A helical minibinder against an ABC transporter permease

The starting design is a 93-residue minibinder that lays its second and third helices across strands and loops of the target, an ABC transporter permease from Bacillaceae, or possibly one domain of it. Nothing here has been assayed: all structures and all effects on binding are computed predictions.

Target sequence: MGIRFLGLTTGPFRVPSKVSGDPVGTNPDIVLVEVMNPTHTDLEAEFFADFGTEPGSPLTHVFPSGVITFPADSLITLAVPVTFVPGQVVRVSMTGDVRRNGTLLEVEVIGIRSSDDMNEPTMFFRHHDLFPTNNITRPTLGGASSNGQWKFISK

Starting design: SSSGSALAAGLSKKEIQKLLKRFLEALERVARFLIRRWRRNGRRMSEEAFREFARQQFLMFMDSFNYNYGVDDDEMEDRKRDFFRDFDRELRQ

Computed backbone of the complex, before any changes:
Amino acid sequence: MGIRFLGLTTGPFRVPSKVSGDPVGTNPDIVLVEVMNPTHTDLEAEFFADFGTEPGSPLTHVFPSGVITFPADSLITLAVPVTFVPGQVVRVSMTGDVRRNGTLLEVEVIGIRSSDDMNEPTMFFRHHDLFPTNNITRPTLGGASSNGQWKFISK
Amino acid sequence: SSSGSALAAGLSKKEIQKLLKRFLEALERVARFLIRRWRRNGRRMSEEAFREFARQQFLMFMDSFNYNYGVDDDEMEDRKRDFFRDFDRELRQ
């Protein structure tokens, strides 16, 4: 009898006010979700980003990606804008063909500064850093784009 | 559209407008980053596929923002139009 996990998450992490070693105000502003499908089969997953800013305030659910199709033998990068709300704590979660042991889709989550692509070491999660959660919120969004599937189109 | 249950606690309409501006500026940085990366990595997907992939991502972010903060529909549509016009211009450079 197997236990099904609803998904995986980074847990909460803070967006710092600067990239290490740089002046204040040069903070990372993008969280990348790097998704590799090393298999011979198209796979599917959905990604979520939640923001916390003030103690006692409700979370902000910035990113339900919708279900994305990841072509066999591919690498796809999703880019989540952050820092449009000061003092953000971010949580990235995922469900679908993403297993804790990495046997299907393989995922890393990386914070970067968009101006020069500098990585932020405190915002770096390898697949093995992700842990199971059953607390993923899918908000009800207006419009068809919330239910769309993305497919990598090859020539 | 109906008011969302995720209205940010106590933000005024003026505060929401400032937040929308900052959000769209952040999304513009994402757009430039994605274009730059697509070009640098040898344009492994066609321009049409890349545009559609990026467009769907931007729409999802904008819809999520409106769910959380409840922006005026006419203003949001104007902002979307301007954003995609600028994105298409940048992509064609």

Helix 2 runs from target Phe84, past Pro81 and Ile30, to the acidic Glu34 and Asp117. Helix 3 covers the target's stretches from Thr60 to Phe63 and from Ile76 to Pro81, and reaches Trp150. Every substitution below is in the binder, and each design is compared with the incumbent, the best design so far.

The first design combines F33T, F53Y, Q57L and Y69L. Binder Phe33 rests against target Ile30, Leu32 and Ile112, Phe53 against target Ile76, Leu78 and Trp150, and Tyr69 against target Thr60. Binder Gln57 hydrogen-bonds to the target backbone at Ala79. In this model, the substitutions appear to leave the binder far worse at binding. No reliable pose emerges, perhaps because threonine covers less hydrophobic surface and leucine's side chain cannot hydrogen-bond.

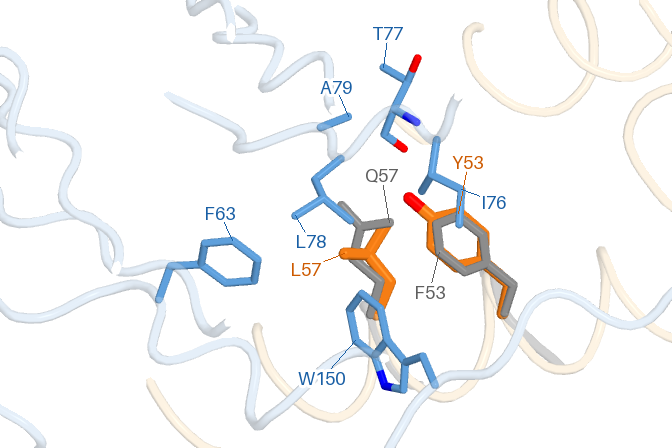
F53Y and Q57L overlaid on the earlier pose near target Ile76, Leu78, Ala79 and Trp150, with old side chains gray, new ones orange and target residues blue. Throughout, dashed lines are the polar contacts of just the one model drawn; the discussion ignores those that don't recur across predictions.

Next come F23L, A26L, L34M and Y67R. Binder Phe23 meets target Phe84, Ala26 and Leu34 only graze the target, and Tyr67 lies on target Pro139 and Thr140. Predicted affinity decreases sharply from the incumbent's, and the binder's placement is uncertain. Leucine may crowd a space that suits alanine, though the substitutions cannot be separated.

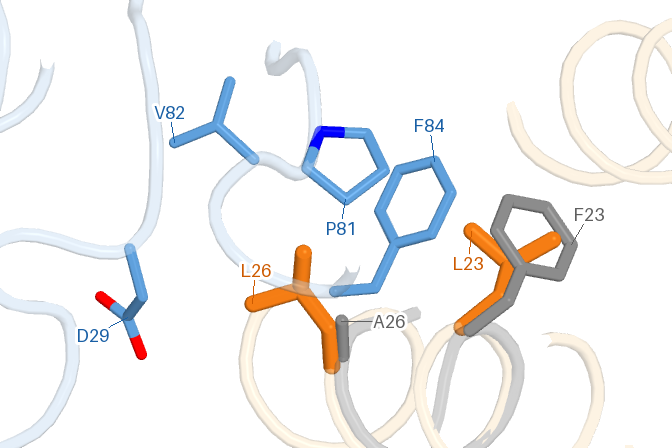
A26L and F23L overlaid on the earlier pose near target Pro81, Val82 and Phe84.

Another design pairs A49W with S64F on helix 3. Binder Ala49 touches target Ile153, and Ser64 hydrogen-bonds to the target backbone at His61 and Val62. Carrying both, the modelled complex appears less stable than the incumbent. The tryptophan adds contact with target Phe152, and the phenylalanine meets target Val62, Phe63 and Pro139. However, the serine's hydrogen bonds disappear and binder Phe65 leaves target Phe84, losses that probably outweigh the new packing.

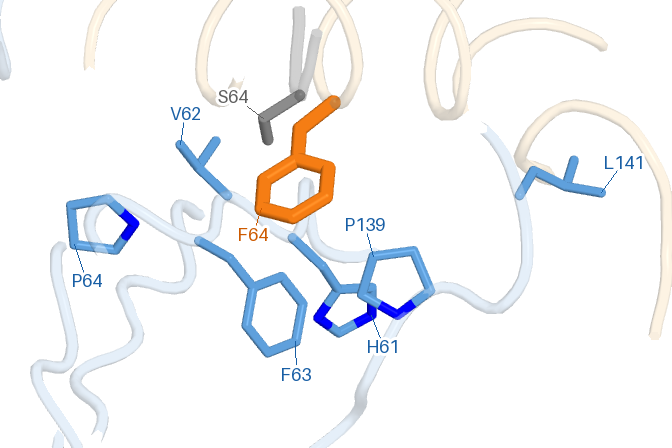
S64F beside target His61, Val62, Phe63 and Pro139.

Now take F53L, L59E, F61W and N68D. Binder Phe53 covers the patch around target Leu78, Leu59 has no lasting partner, and Asn68 bonds to the target backbone at His61. Binder Phe61 nestles among target Val62, Phe63, Ala79, Val80 and Pro81. The prediction places this design far below the incumbent, without a dependable pose. Two added negative charges or the lost ring at position 53 could be responsible.

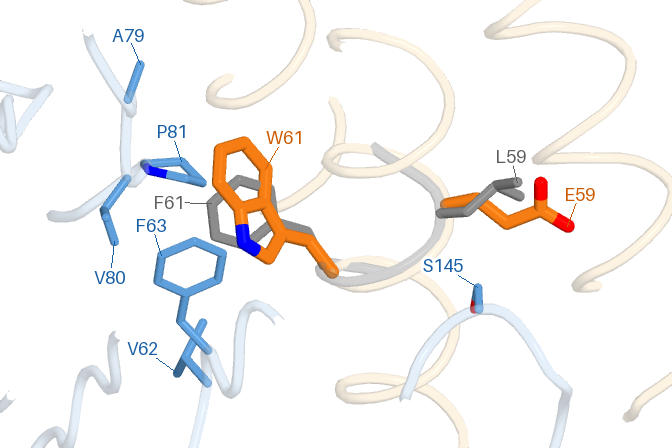
F61W and L59E overlaid on the earlier pose near target Phe63, Ala79, Pro81 and Ser145.

The fifth design carries R22I, S46Q, F61L and Y69Q. Binder Arg22 hydrogen-bonds to the target backbone at Phe84, loop residue Ser46 brushes target Ile153, Phe61 bridges two target strands, and Tyr69 touches target Thr60. As a result of these substitutions, computed affinity falls steeply. The pose is unresolved; losing both a backbone bond and central aromatic packing is a plausible cause.

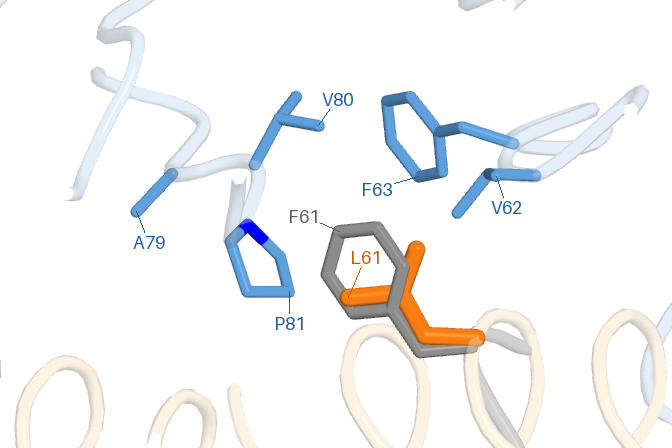
F61L overlaid on the earlier pose among target Val62, Phe63, Ala79 and Pro81.

Consider R36I, R37L, F53V and M60L. Binder Arg36 and Arg37 form salt bridges with target Asp117 and Glu34 respectively, Phe53 leans on target Trp150, and Met60 lightly touches target Ser65. For this variant, the interface is predicted to bind much worse. No trustworthy pose results, but neutral side chains cannot keep those bridges, and valine probably underfills the phenylalanine's place.

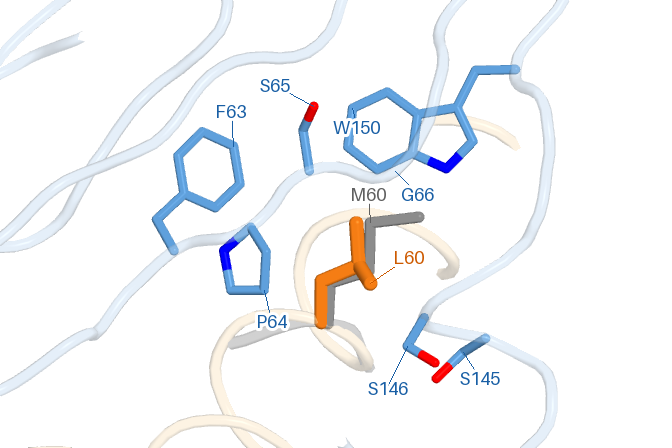
M60L overlaid on the earlier pose near target Pro64, Ser65 and Trp150.

The pair R37I and S64R replaces the arginine that meets target Glu34 and the serine bonded to target His61 and Val62. In this model, the binder appears far poorer at binding and finds no convincing position. Besides the missing salt bridge, arginine may be too long for a site so near the target backbone.

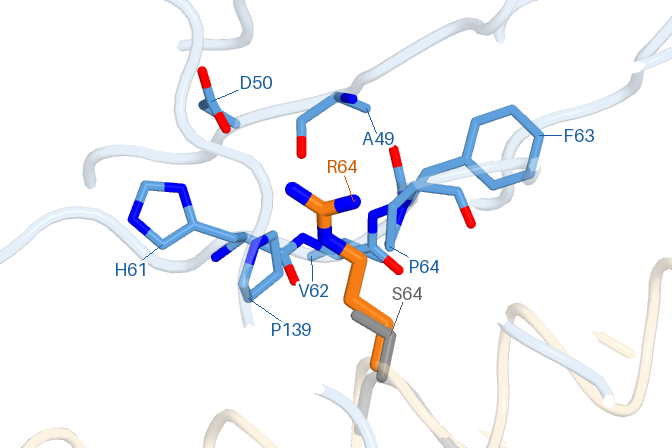
S64R overlaid on the earlier pose near target Asp50, His61, Val62 and Phe63.

The substitutions F23M, L27V, L34Q and R36I all lie on helix 2. The original residues respectively touch target Phe84, rest on its Pro81, graze its Ala79 and pair with its Asp117. With the incumbent as reference, expected affinity drops greatly. New contacts cannot be assigned with confidence, though thinner hydrophobic packing and a lost salt bridge may both contribute.

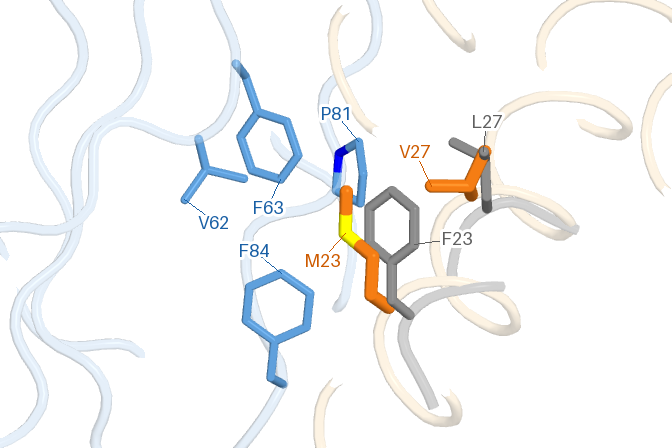
F23M and L27V beside target Phe63, Pro81 and Phe84.

With F61Y and S64E, the design alters two binder residues that both contact target Val62, one through its ring and the other by a backbone hydrogen bond. The computed complex appears much less stable than the incumbent, with no settled pose. Burying a hydroxyl among hydrophobic residues, or a carboxylate against the backbone, is likely costly.

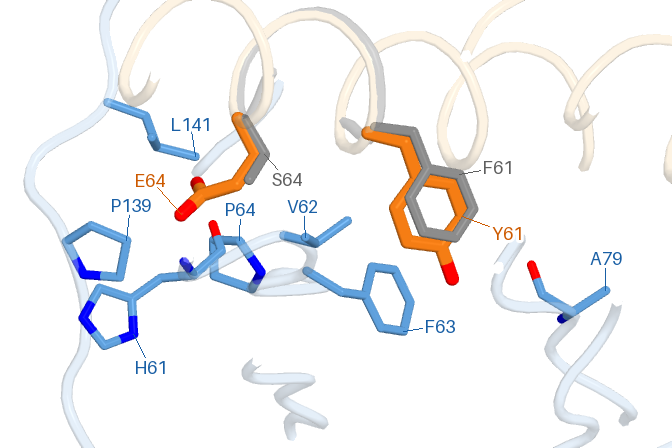
F61Y and S64E overlaid on the earlier pose near target His61, Val62, Phe63 and Ala79.

The tenth design makes Q56N, S64Y, Y67F and N68A. Binder Gln56 lies on target Trp150 and Tyr67 on target Pro139, while Ser64 and Asn68 both bond to the target backbone at His61. Predicted binding ranks far below the incumbent's. The geometry is uncertain, but a bulky ring at 64 and alanine at 68 could undo the bonding along that strand.

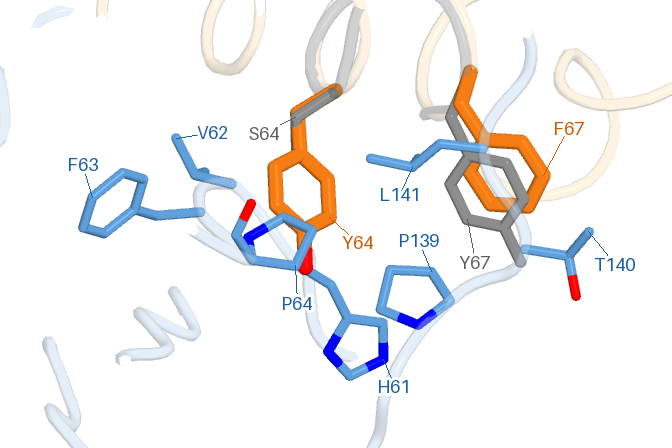
S64Y and Y67F overlaid on the earlier pose near target His61, Val62, Pro139 and Thr140.

Next are L27F and L59Q. Binder Leu27 sits against target Pro81, whereas Leu59 makes no persistent contact. Following these substitutions, predicted affinity decreases greatly, and no firm pose is found. Phenylalanine may be too large beside the proline, although the glutamine cannot be excluded as a cause.

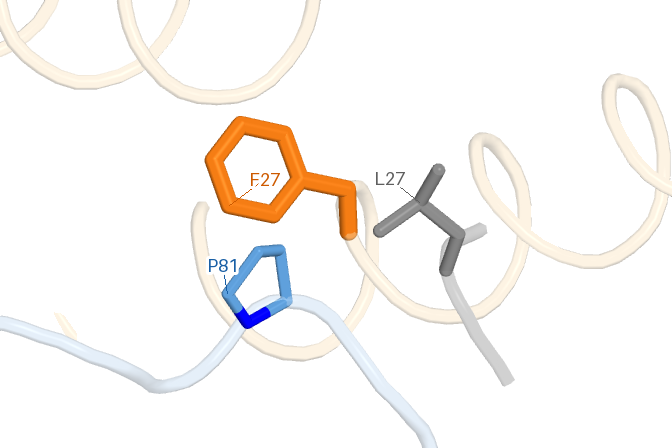
L27F beside target Pro81.

Another design joins Q56N and F61W. Binder Gln56 touches target Trp150, and Phe61 spans the hydrophobic surface from target Phe63 to Pro81. This interface is predicted to bind far better, and the design becomes the incumbent, carrying both substitutions forward. Binder Trp61 keeps most of the packing and hydrogen-bonds to the target backbone at Ala79, while Asn56 only skims target Lys151 and Phe152. Binder Gln57 gains a backbone bond at target Thr77, though Ser64 loses its bond to target His61. The likely advantage is that an indole offers both a broad face and a hydrogen-bond donor. Neither substitution is isolated, however, and each appeared earlier in a design that fared badly.

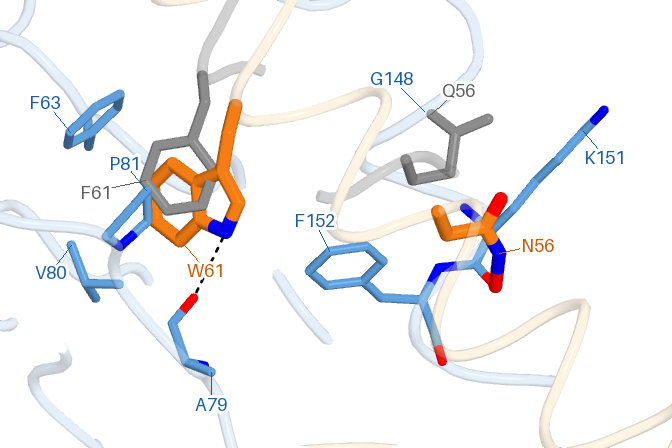
F61W and Q56N beside target Phe63, Ala79, Pro81, Lys151 and Phe152.

On this background come R36Y and Q57L. Binder Arg36 engages target Asp117 and the backbone of Ser114, and binder Gln57 bonds to the target backbone at Thr77 and Ala79. In this model, the pair appears to leave binding much weaker, with no reliable placement. Removing polar anchors from both helices is the probable reason.

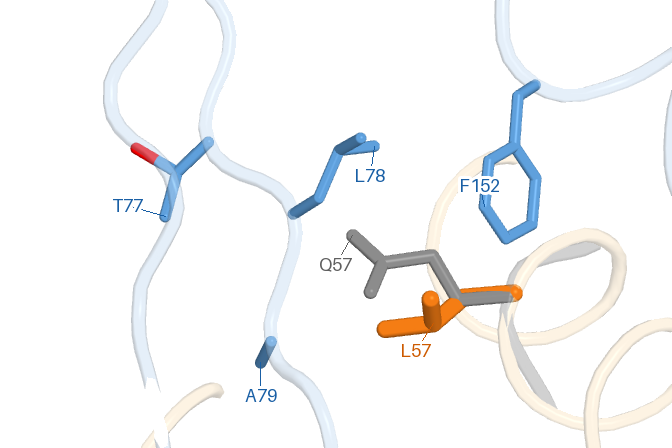
Q57L overlaid on the earlier pose near target Thr77, Leu78, Ala79 and Phe152.

The next design introduces L19K, F33E, M60K and F65E. Binder Leu19 and Phe65 touch target Phe84, Phe33 covers the patch around target Ile30, and Met60 now meets target Ser65 and Phe152. Modelled affinity falls far short of the incumbent's, and the pose is undetermined. Charges probably pay heavily for shedding water at these largely nonpolar sites, and binder Glu33 may also repel target Asp117.

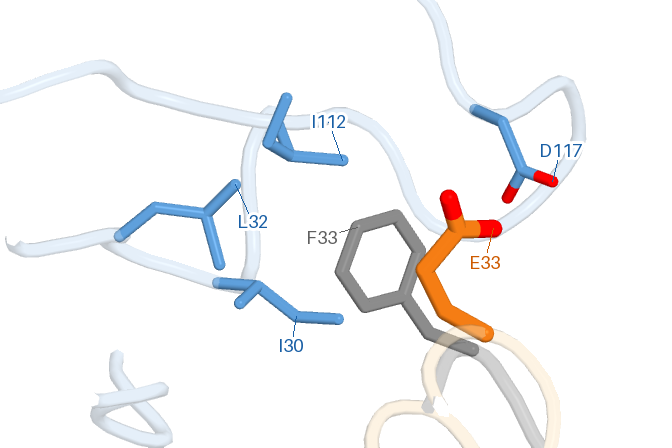
F33E overlaid on the earlier pose among target Ile30, Leu32, Ile112 and Asp117.

Now consider N56D and S64N. Binder Asn56 brushes target Lys151 and Phe152, and Ser64 lies against target Phe63. Carrying these, the predicted complex appears far less stable than the incumbent. Binder Asp56 only grazes target Trp150, and Asn64 bonds to the target backbone at Val62. The pose shifts, with binder Asn68 losing its own bond to that valine and Tyr67 leaving target Pro139 and Ala144. One new hydrogen bond seems to come at its neighbours' expense.

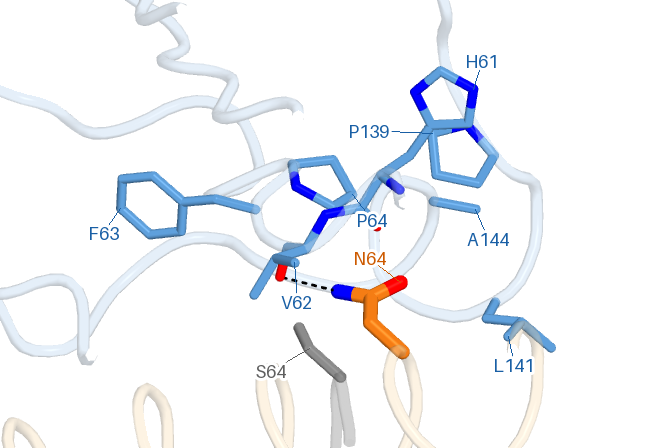
S64N beside target Val62, Phe63, Pro139 and Ala144.

Another design combines E52S, N56Q, Y67F and N68Q. Binder Glu52 has no consistent partner, Asn56 skims target Lys151, Tyr67 touches target Pro139, Leu141 and Ala144, and Asn68 bonds to the target backbone at Val62. The prediction places it above the incumbent, which it replaces. Binder Ser52 still lacks a steady contact, but the restored Gln56 bonds to the target backbone at Lys151 and meets its Phe152. Binder Phe67 moves to target Ser145 and Ser146, and Gln68 rests on target Phe63. Binder Ala26, Phe53 and Leu59 gain packing, while Trp61 loses some. The longer glutamines may reach their partners better, though no single substitution can take the credit.

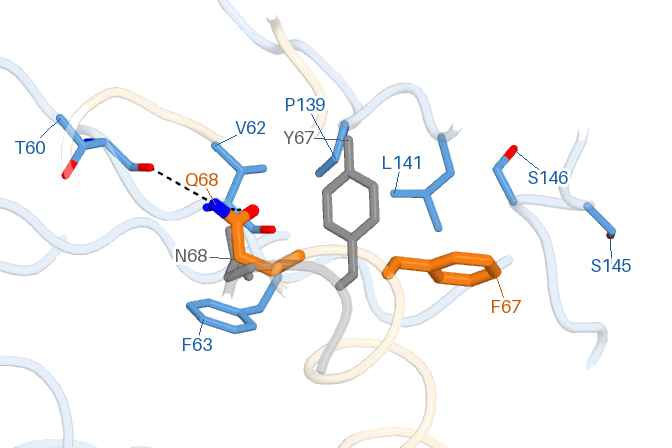
Y67F and N68Q beside target Val62, Phe63, Pro139, Ser145 and Ser146.

This design is the best overall and is predicted to bind far better than the start, from which it differs by E52S, F61W, Y67F and N68Q.

Final design: SSSGSALAAGLSKKEIQKLLKRFLEALERVARFLIRRWRRNGRRMSEEAFRSFARQQFLMWMDSFNFQYGVDDDEMEDRKRDFFRDFDRELRQ

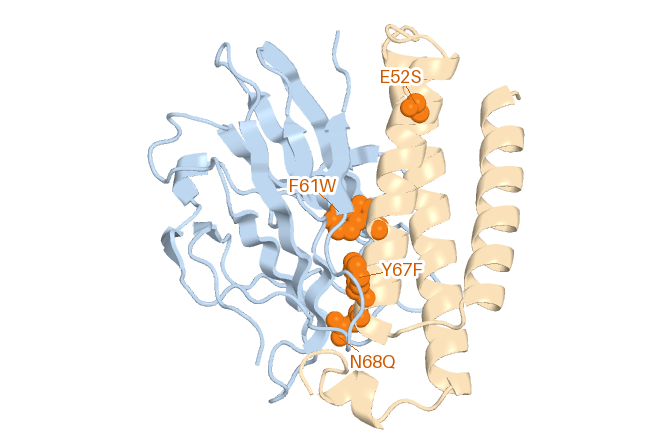
The whole final complex, with the target pale blue, the binder pale orange and side chains that differ from the start as orange spheres.

The predictions favor a hydrophobic face secured by polar anchors. On helix 2, they favor binder Leu19, Phe23, a small Ala26, Leu27 and Val30 around target Pro81 and Phe84, with binder Phe33 over target Ile30, Leu32 and Ile112. Binder arginines at 29, 36 and 40 complement target Asp29 and Asp117.

On helix 3, they favor phenylalanine at 53 against target Ile76 and Phe152, and side chains that can bond to the target backbone: glutamine at 56 and 57, tryptophan at 61 and a small serine at 64. Binder Phe65, Gln68 and Tyr69 then gather around target Phe63. The predictions disfavor charges on the hydrophobic face, larger residues at 64, and hydrophobic replacements for the interface arginines or Gln57. Because substitutions always came in groups, each preference remains an inference.